User: The target is an interleukin-2 receptor subunit beta-like protein from Acipenser: MAGFNLLILSISFCVFQSAAQSHQEGGSLKCVSDYKSTLSCAWNTTGKLRESSCRLHFTWTVSRRQKKLQRSETCELQDSPSDPLMQSCSVIAGGNQKWQTFTSITVITSRVKCGNSSQDAANITFKPSENVKMHPPFAPSIVDSTNITWSLNQSLISVYLQERVFQIRFKRKEKSWEDARVISEFRGQEWTRLNEKWLEQDAVYETQVRVKPRVHAGEWSEWSPVTEWRSQVGN
The starting design is a 79-residue minibinder: GMSEEEREFRAAYAKLAKASKKHAEFLKKAMAKGLSKDELFQEIDDYFADNDPSQRHQWLIGGVGAKYILYMQDEAAKQ

Predicted starting complex, target first:
Amino acid sequence: MAGFNLLILSISFCVFQSAAQSHQEGGSLKCVSDYKSTLSCAWNTTGKLRESSCRLHFTWTVSRRQKKLQRSETCELQDSPSDPLMQSCSVIAGGNQKWQTFTSITVITSRVKCGNSSQDAANITFKPSENVKMHPPFAPSIVDSTNITWSLNQSLISVYLQERVFQIRFKRKEKSWEDARVISEFRGQEWTRLNEKWLEQDAVYETQVRVKPRVHAGEWSEWSPVTEWRSQVGN
Amino acid sequence: GMSEEEREFRAAYAKLAKASKKHAEFLKKAMAKGLSKDELFQEIDDYFADNDPSQRHQWLIGGVGAKYILYMQDEAAKQ
Repeated sequence: MAGFNLLILSISFCVFQSAAQSHQEGGSLKCVSDYKSTLSCAWNTTGKLRESSCRLHFTWTVSRRQKKLQRSETCELQDSPSDPLMQSCSVIAGGNQKWQTFTSITVITSRVKCGNSSQDAANITFKPSENVKMHPPFAPSIVDSTNITWSLNQSLISVYLQERVFQIRFKRKEKSWEDARVISEFRGQEWTRLNEKWLEQDAVYETQVRVKPRVHAGEWSEWSPVTEWRSQVGN
Repeated sequence: GMSEEEREFRAAYAKLAKASKKHAEFLKKAMAKGLSKDELFQEIDDYFADNDPSQRHQWLIGGVGAKYILYMQDEAAKQ
């Protein structure tokens, strides 16, 4: 009888340890790149660091033909309009210089510095080739109620990201996006034809498209702006 | 059977070899080095920047470079 009481106490202790491990001082930092010119980070702050202004410092080495050059950029962290617990900012890291292409930027260190403190509030390293987030596609176009086409803004898309996959979602206008039908993985194809059986005559639908790279790793883009249409299926 | 990634890579390599034996020999040697994805991408980009700058992006991004990496990723996923 007495031995079973120790088991109950062990379970409670494990739960307490798990909860304690979920908190990190200084928050978390997540960085992405469009693999063209831009480095962006979002910082989830967890406390009093919001009292002072914070800056994001990026440093990296550019290596080509055994030459190594150190580069750095800084931006002021700003409150996110979509999440009051998040701060973010972006810098231009690479560009049109002949000898510096984005493929030569392999590892980046990002540091958050707040106020006059010499200590980093957050510090991570990341590879742009594994943390790509592309700019979203243009809003899709609808032809004949069932043909959806889309395209990318070529001025914003890295030449290194031509191998891509797309997702489409659509729903009735009055429904939540949680109820949307999602259609994946259009490799290079920038159109699809919906099954007429999915659509009701005269109902209003909404659709969006997003994109992800195939060669480089990363996350889905934001969804495109919404396109709305009235189904004329059965007319 | 042969995956779509392998088929696309073989076709892209054949196009490279038809266009330039020198380029095909370079790529064959680069593939044999056991480089990481980032190292290989950079080596291919550097080679074409010097040796065929007008077609550099076509070979690297629209062609054999990207197709090889996709093929190797597909092969690794089959383990």
How does it sit?

Model: Every structure and outcome here is inferred from computed predictions, not measured. The binder lies mainly on its third and fourth helices. Its Phe41 and Ile61 meet target Tyr160, while its Ile69 and Leu70 cover target Val215. Around them, binder Asp46 and Asp50 pair with target Arg64 and Arg65, and binder Glu5 with target Arg187 and Arg214. Each mutant is compared with the parent, the best design so far.

User: Binder Asp38 hydrogen-bonds to target Ser129. How does D38P affect the design?

Model: It probably underperforms the parent by far and is dropped. No reliable pose emerges. Proline cannot make that side-chain bond and may also distort the third helix.

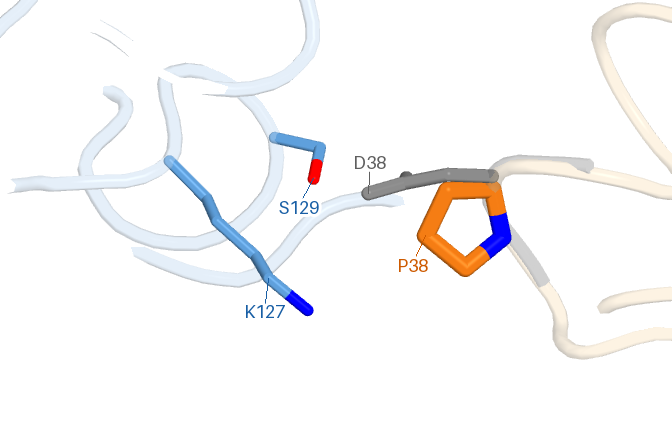
D38P laid onto the parent's pose, with the old side chain gray, the new one orange, and target Lys127 and Ser129 blue. Here and below, any dashes link polar atoms that lie close in one sampled model; a bond that most other predictions lack is treated as absent in the text.

User: Binder Ile61 rests against target Val159, Tyr160 and Gln162. Does I61F make the binder stick better?

Model: No, predicted binding is worse, so isoleucine stays. The mutant's placement is uncertain, but the larger, rigid ring may not fit here.

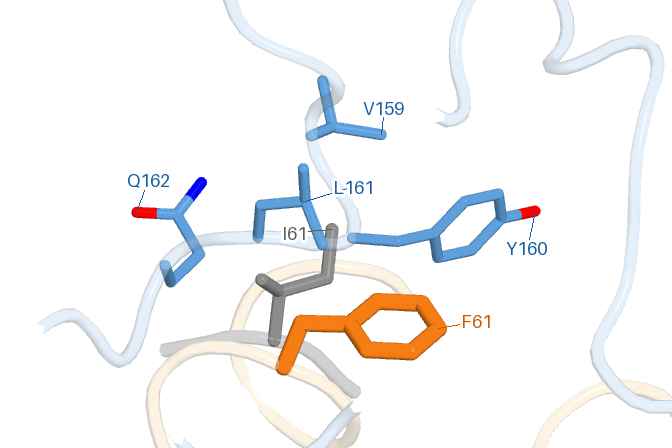
I61F with target Val159, Tyr160, Leu161 and Gln162.

User: Binder Trp59, on the fourth helix, has no consistent target contact. Is binding gained or reduced with W59K?

Model: A large gain is predicted, and this becomes the parent. The backbone of Lys59 hydrogen-bonds to target Gln162, and other contacts shift: binder Lys37 meets target His216, while binder Leu60 leaves target Tyr160. Removing the bulky ring may let the binder settle differently.

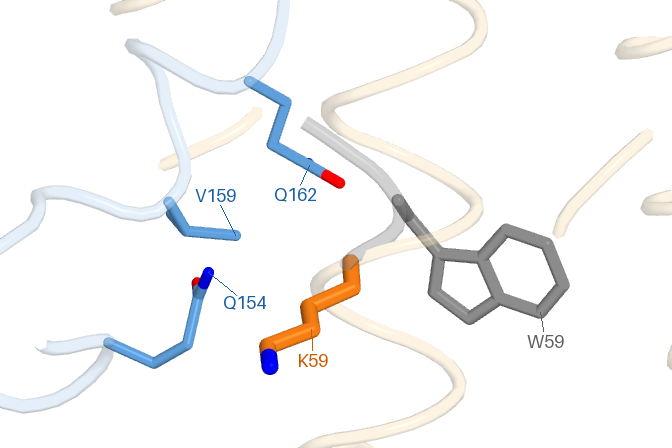
W59K, the old binder laid onto the new pose, with target Gln154, Val159 and Gln162.

User: Binder Gln42 grazes target Ser63, Arg64, Thr103 and Ser104. Would Q42R disrupt binding?

Model: No, modelled binding looks undisturbed, and the parent stays. Arginine leans on target Thr103 while binder Lys37 loses its packing against target His216, perhaps an even trade.

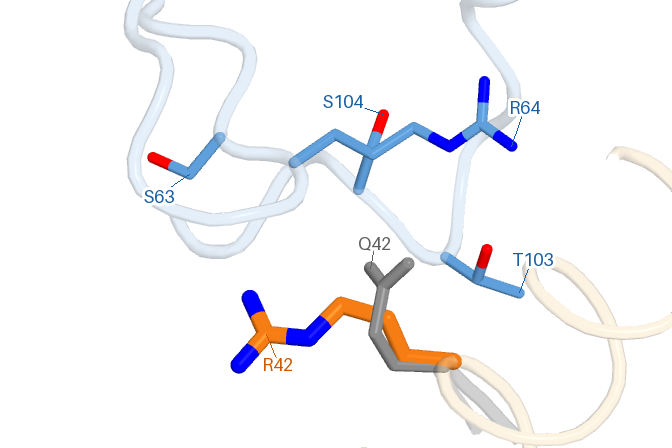
Q42R with target Ser63, Arg64, Thr103 and Ser104.

User: In the binder, Tyr13 has no steady partner, Asp46 pairs with target Arg64 and Arg65, and Gln73 brushes target Val215. Is Y13L+D46E+Q73R a better binder than the parent?

Model: Yes, it is predicted to be better, and all three swaps carry forward. Leu13 stays off the interface, and Glu46 lies against the arginines without salt bridges. Arg73 rests on target Val215 and hydrogen-bonds to the backbone of target Arg214 and Val215. Its longer reach may help, though this mutant cannot assign credit.

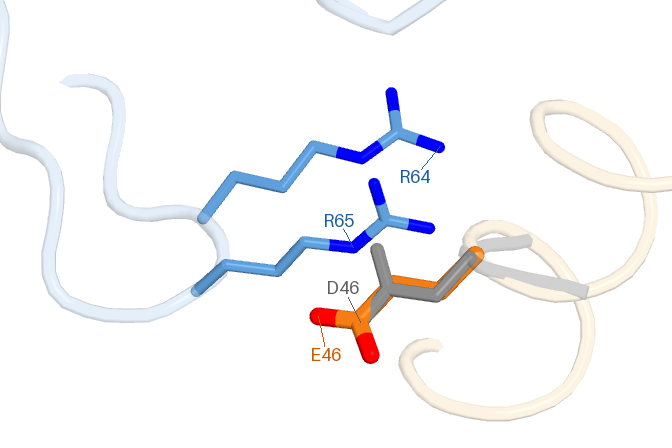
D46E with target Arg64 and Arg65.

User: Binder Ala49 only skims target Arg64 and Lys98. Imagine a version differing only by A49E. How would its affinity compare?

Model: Expected affinity is comparable, so alanine stays. Glu49 forms salt bridges with target Arg64 and Arg65, but such pairs may barely repay the cost of shedding water.

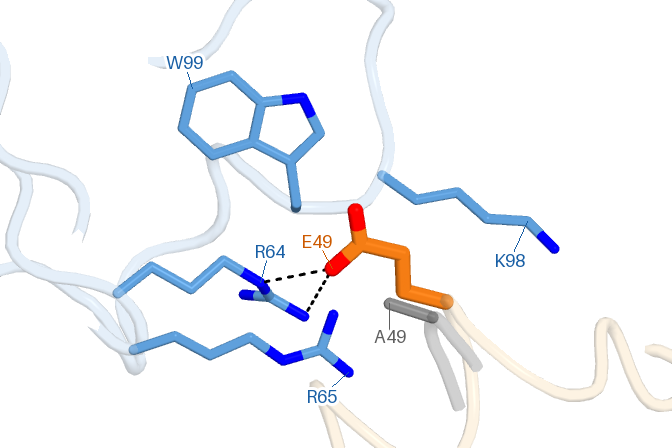
A49E with target Arg64, Arg65, Lys98 and Trp99.

User: Binder Gly63 just reaches target Gln162. How does G63K compare with the parent?

Model: It probably matches the parent and is not kept. Lys63 pairs with target Glu163, but binder Lys67 now sits near target Arg214, and that repulsion may cancel the benefit.

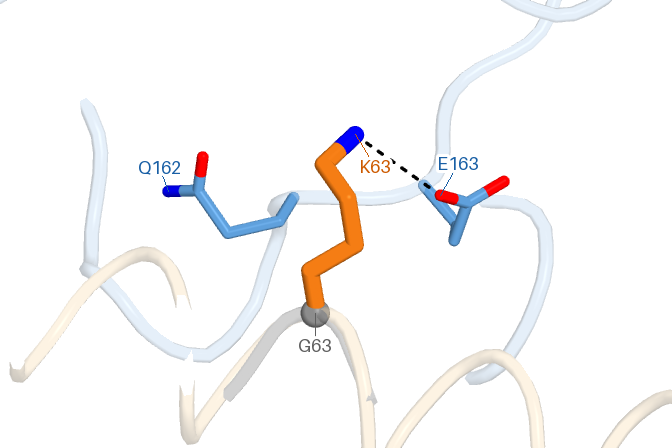
G63K with target Gln162 and Glu163.

User: Binder Glu46 lies against target Arg64 and Arg65. Does swapping back, E46D, improve binding?

Model: No, predicted binding stays roughly where it is, and Glu46 remains. Aspartate restores the salt bridges to no clear benefit. The earlier triple's gain therefore probably comes from Q73R, Y13L or both.

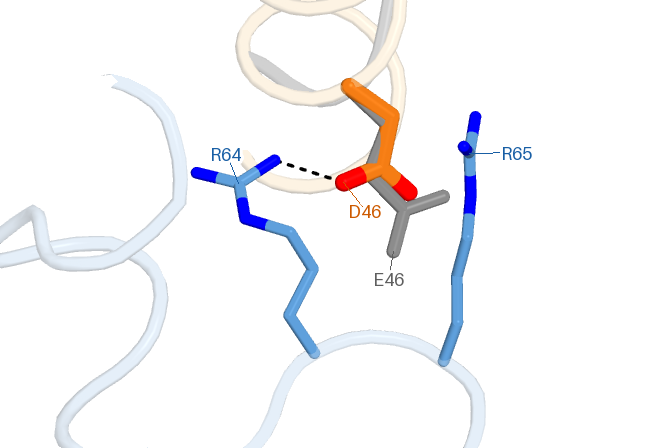
E46D with target Arg64 and Arg65.

User: Binder Ile44 touches target Tyr160, binder Asp52 pairs with target Lys98, and binder Gly62 grazes target Val159 and Gln162. Is binding gained or reduced with I44A+D52E+G62D?

Model: It is greatly reduced in the prediction, so the parent stays. Ala44 and Glu52 lose their partners, Asp62 only brushes target Val159 and Tyr160, and binder Asp45 and Phe48 stop packing against that tyrosine. Uncovering the ring or placing a charge beside it could be costly, but the swaps are not separated here.

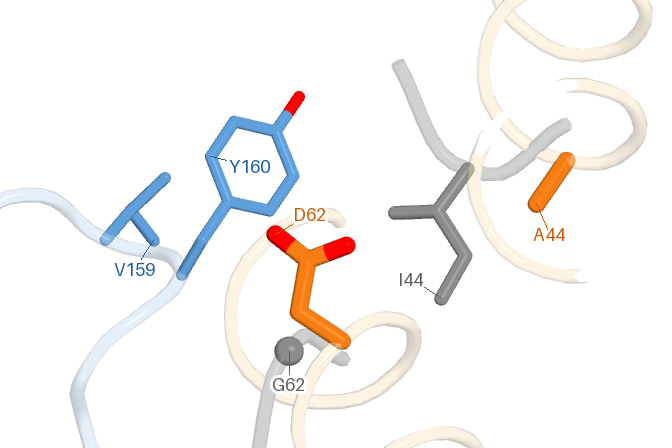
G62D and I44A with target Val159 and Tyr160.

User: Binder Ala66, on the fourth helix, sits against target Glu163. Would A66Q disrupt binding?

Model: No, it is predicted to enhance binding and becomes the parent. Gln66 hydrogen-bonds to the backbone of target Val159, Gln162 and Glu163, and its packing extends to target Tyr160 and Val215. It plausibly fills space that alanine leaves empty.

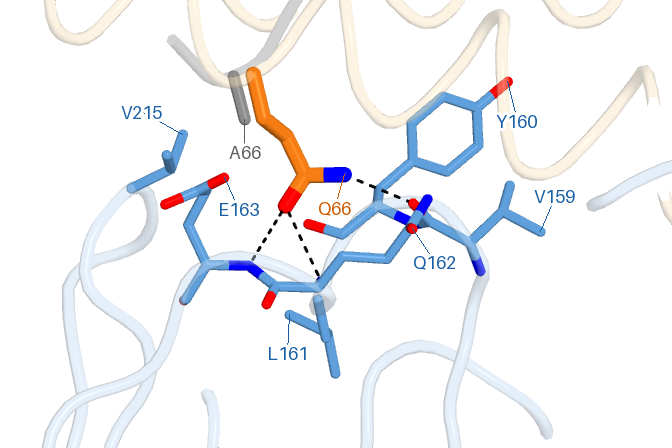
A66Q with target Val159 through Glu163 and Val215.

User: Binder Asp52, in a loop, lies against target Lys98 and forms a salt bridge with it. Is D52E alone a better binder?

Model: No, the two are predicted to be on par, and aspartate stays. Glutamate keeps the salt bridge. This points to I44A, G62D or both for the earlier loss, although the parent has since changed.

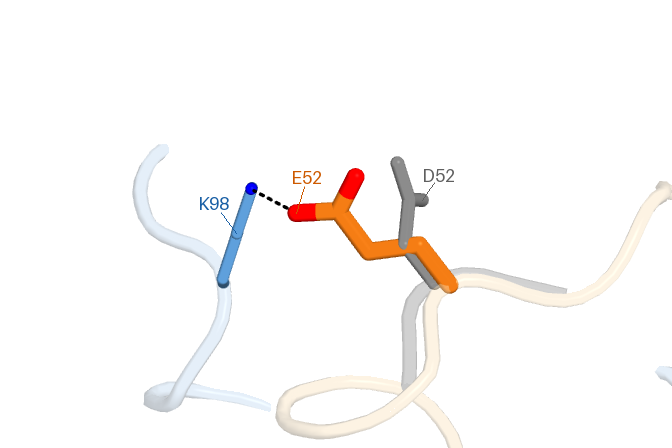
D52E with target Lys98.

User: Binder Glu46 now touches target Arg64 and hydrogen-bonds to the backbone of target Arg65. How would affinity compare with E46K?

Model: Computed affinity is roughly unchanged, and the parent stays. Lys46 finds no lasting partner, and binder Asp50 and Asp52 lose salt bridges to target Arg65 and Lys98. This charged edge apparently contributes little.

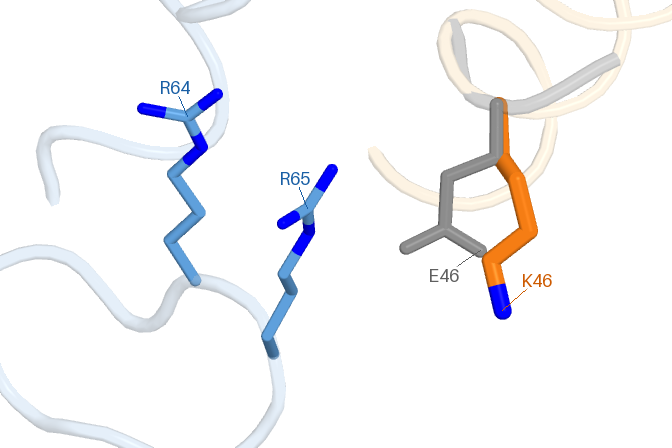
E46K with target Arg64 and Arg65.

User: Binder Glu8 pairs with target Arg187 but lies near the like-charged target Glu163. Binder Gln42 contacts target Thr103 and the Ser63 backbone, and binder Asp52 pairs with target Lys98. How does E8N+Q42R+D52M fare?

Model: It probably matches the parent and is set aside. Asn8 and Met52 make no steady contact, and Arg42 only skims target Thr103, Ser104 and Thr106. The lost contacts seem dispensable, though opposing effects could cancel.

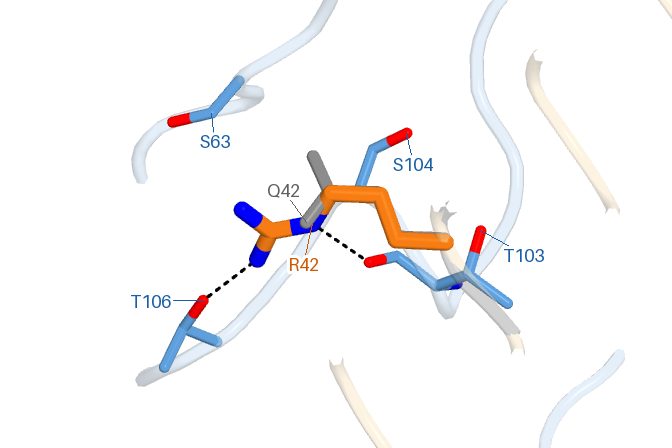
Q42R with target Ser63, Thr103, Ser104 and Thr106.

User: Binder Gln66 bonds to the target backbone at Val159, Gln162 and Glu163 and also touches target Tyr160 and Val215. Does Q66T make it stick better?

Model: No, predicted binding holds about level, so glutamine stays. Thr66 keeps only the packing against target Tyr160. The advantage over alanine may therefore owe more to reaching that ring than to glutamine's hydrogen bonds.

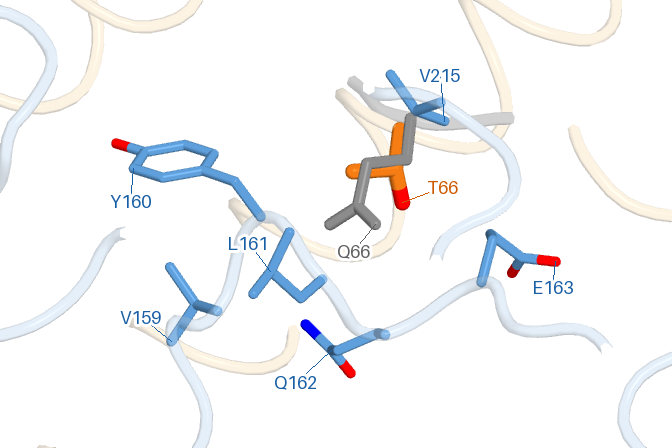
Q66T with target Val159 through Glu163 and Val215.

User: Binder Ile44 rests on target Tyr160, binder Phe48 grazes target Trp99, Val159 and Tyr160, and binder Lys59 contacts target Gln162. Is binding gained or reduced with I44F+F48I+K59I?

Model: Modelled binding is sharply reduced, and the parent stays. None of the new residues holds a target contact, and binder Glu5 loses its salt bridges. The altered shapes may shift the whole binder, but no single swap can be blamed.

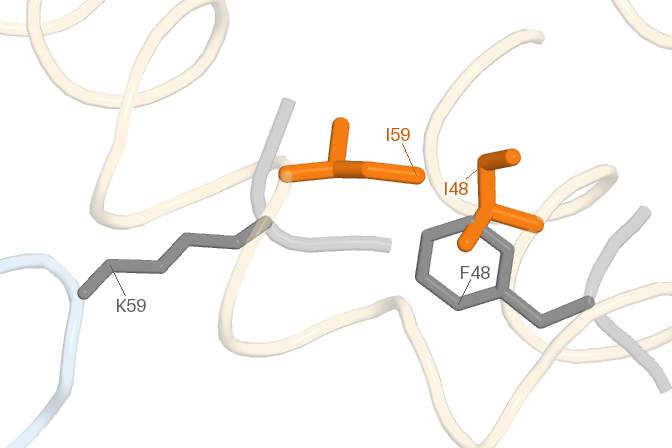
K59I and F48I, the old binder laid onto the new pose, with no target residue near enough to draw.

User: Binder Glu5 pairs with target Arg187 and Arg214, binder Asp38 bonds to target Ser129, and binder Lys67 pairs with target Glu163. Would E5D+D38Y+K67E disrupt binding?

Model: Yes, binding is predicted to be severely disrupted, and the mutant is dropped. With no dependable pose, contacts cannot explain it. Asp5 may fall short, Tyr38 may crowd its site, or Glu67 may repel target Glu163.

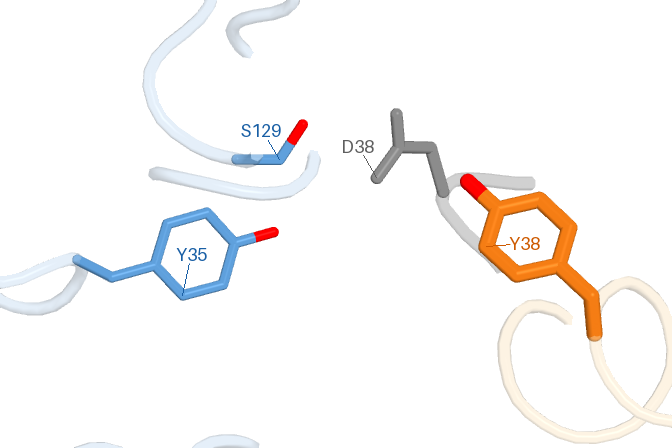
D38Y laid onto the parent's pose, with target Tyr35 and Ser129.

User: Which design is best overall?

Model: The one carrying Y13L+D46E+W59K+A66Q+Q73R, which has a confidently modelled interface and is predicted to bind far better than the start: GMSEEEREFRAALAKLAKASKKHAEFLKKAMAKGLSKDELFQEIDEYFADNDPSQRHQKLIGGVGQKYILYMRDEAAKQ

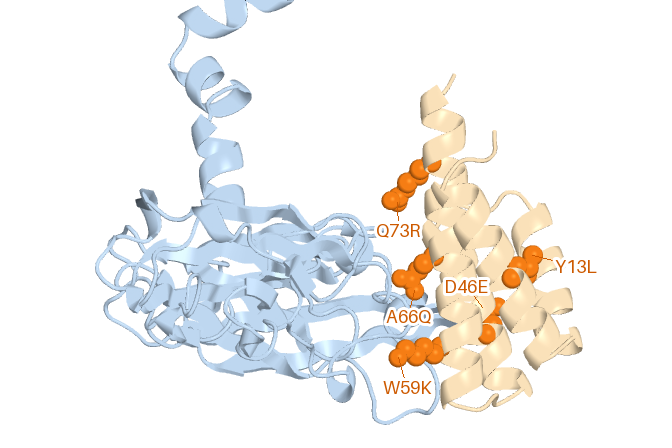
The final complex, target pale blue and binder pale orange, with side chains that differ from the start as orange spheres.

User: What does this target want from a binder?

Model: The predictions favor close packing around target Tyr160 and Val215. Binder Phe41, Ile44, Ile69 and Leu70 supply the hydrophobic surface, and binder Asp45 hydrogen-bonds to the tyrosine, though none of these is tested alone. The clearest gains on the binder come from lysine instead of tryptophan at 59, beside target Gln162, and from a side chain at 66 that reaches target Tyr160, either glutamine or threonine. Binder Arg73, bonding to the backbone of target Val215, is a plausible further help.

Extra salt bridges to target Arg64, Arg65 or Glu163 bring no predicted gain, and binder positions 42, 46 and 52 tolerate varied side chains. The predictions disfavor proline at binder position 38 and phenylalanine at 61. They also disfavor the combined swaps that reshape binder Ile44 along with other residues facing target Val159 to Gln162, or that replace binder Glu5, Asp38 and Lys67 together.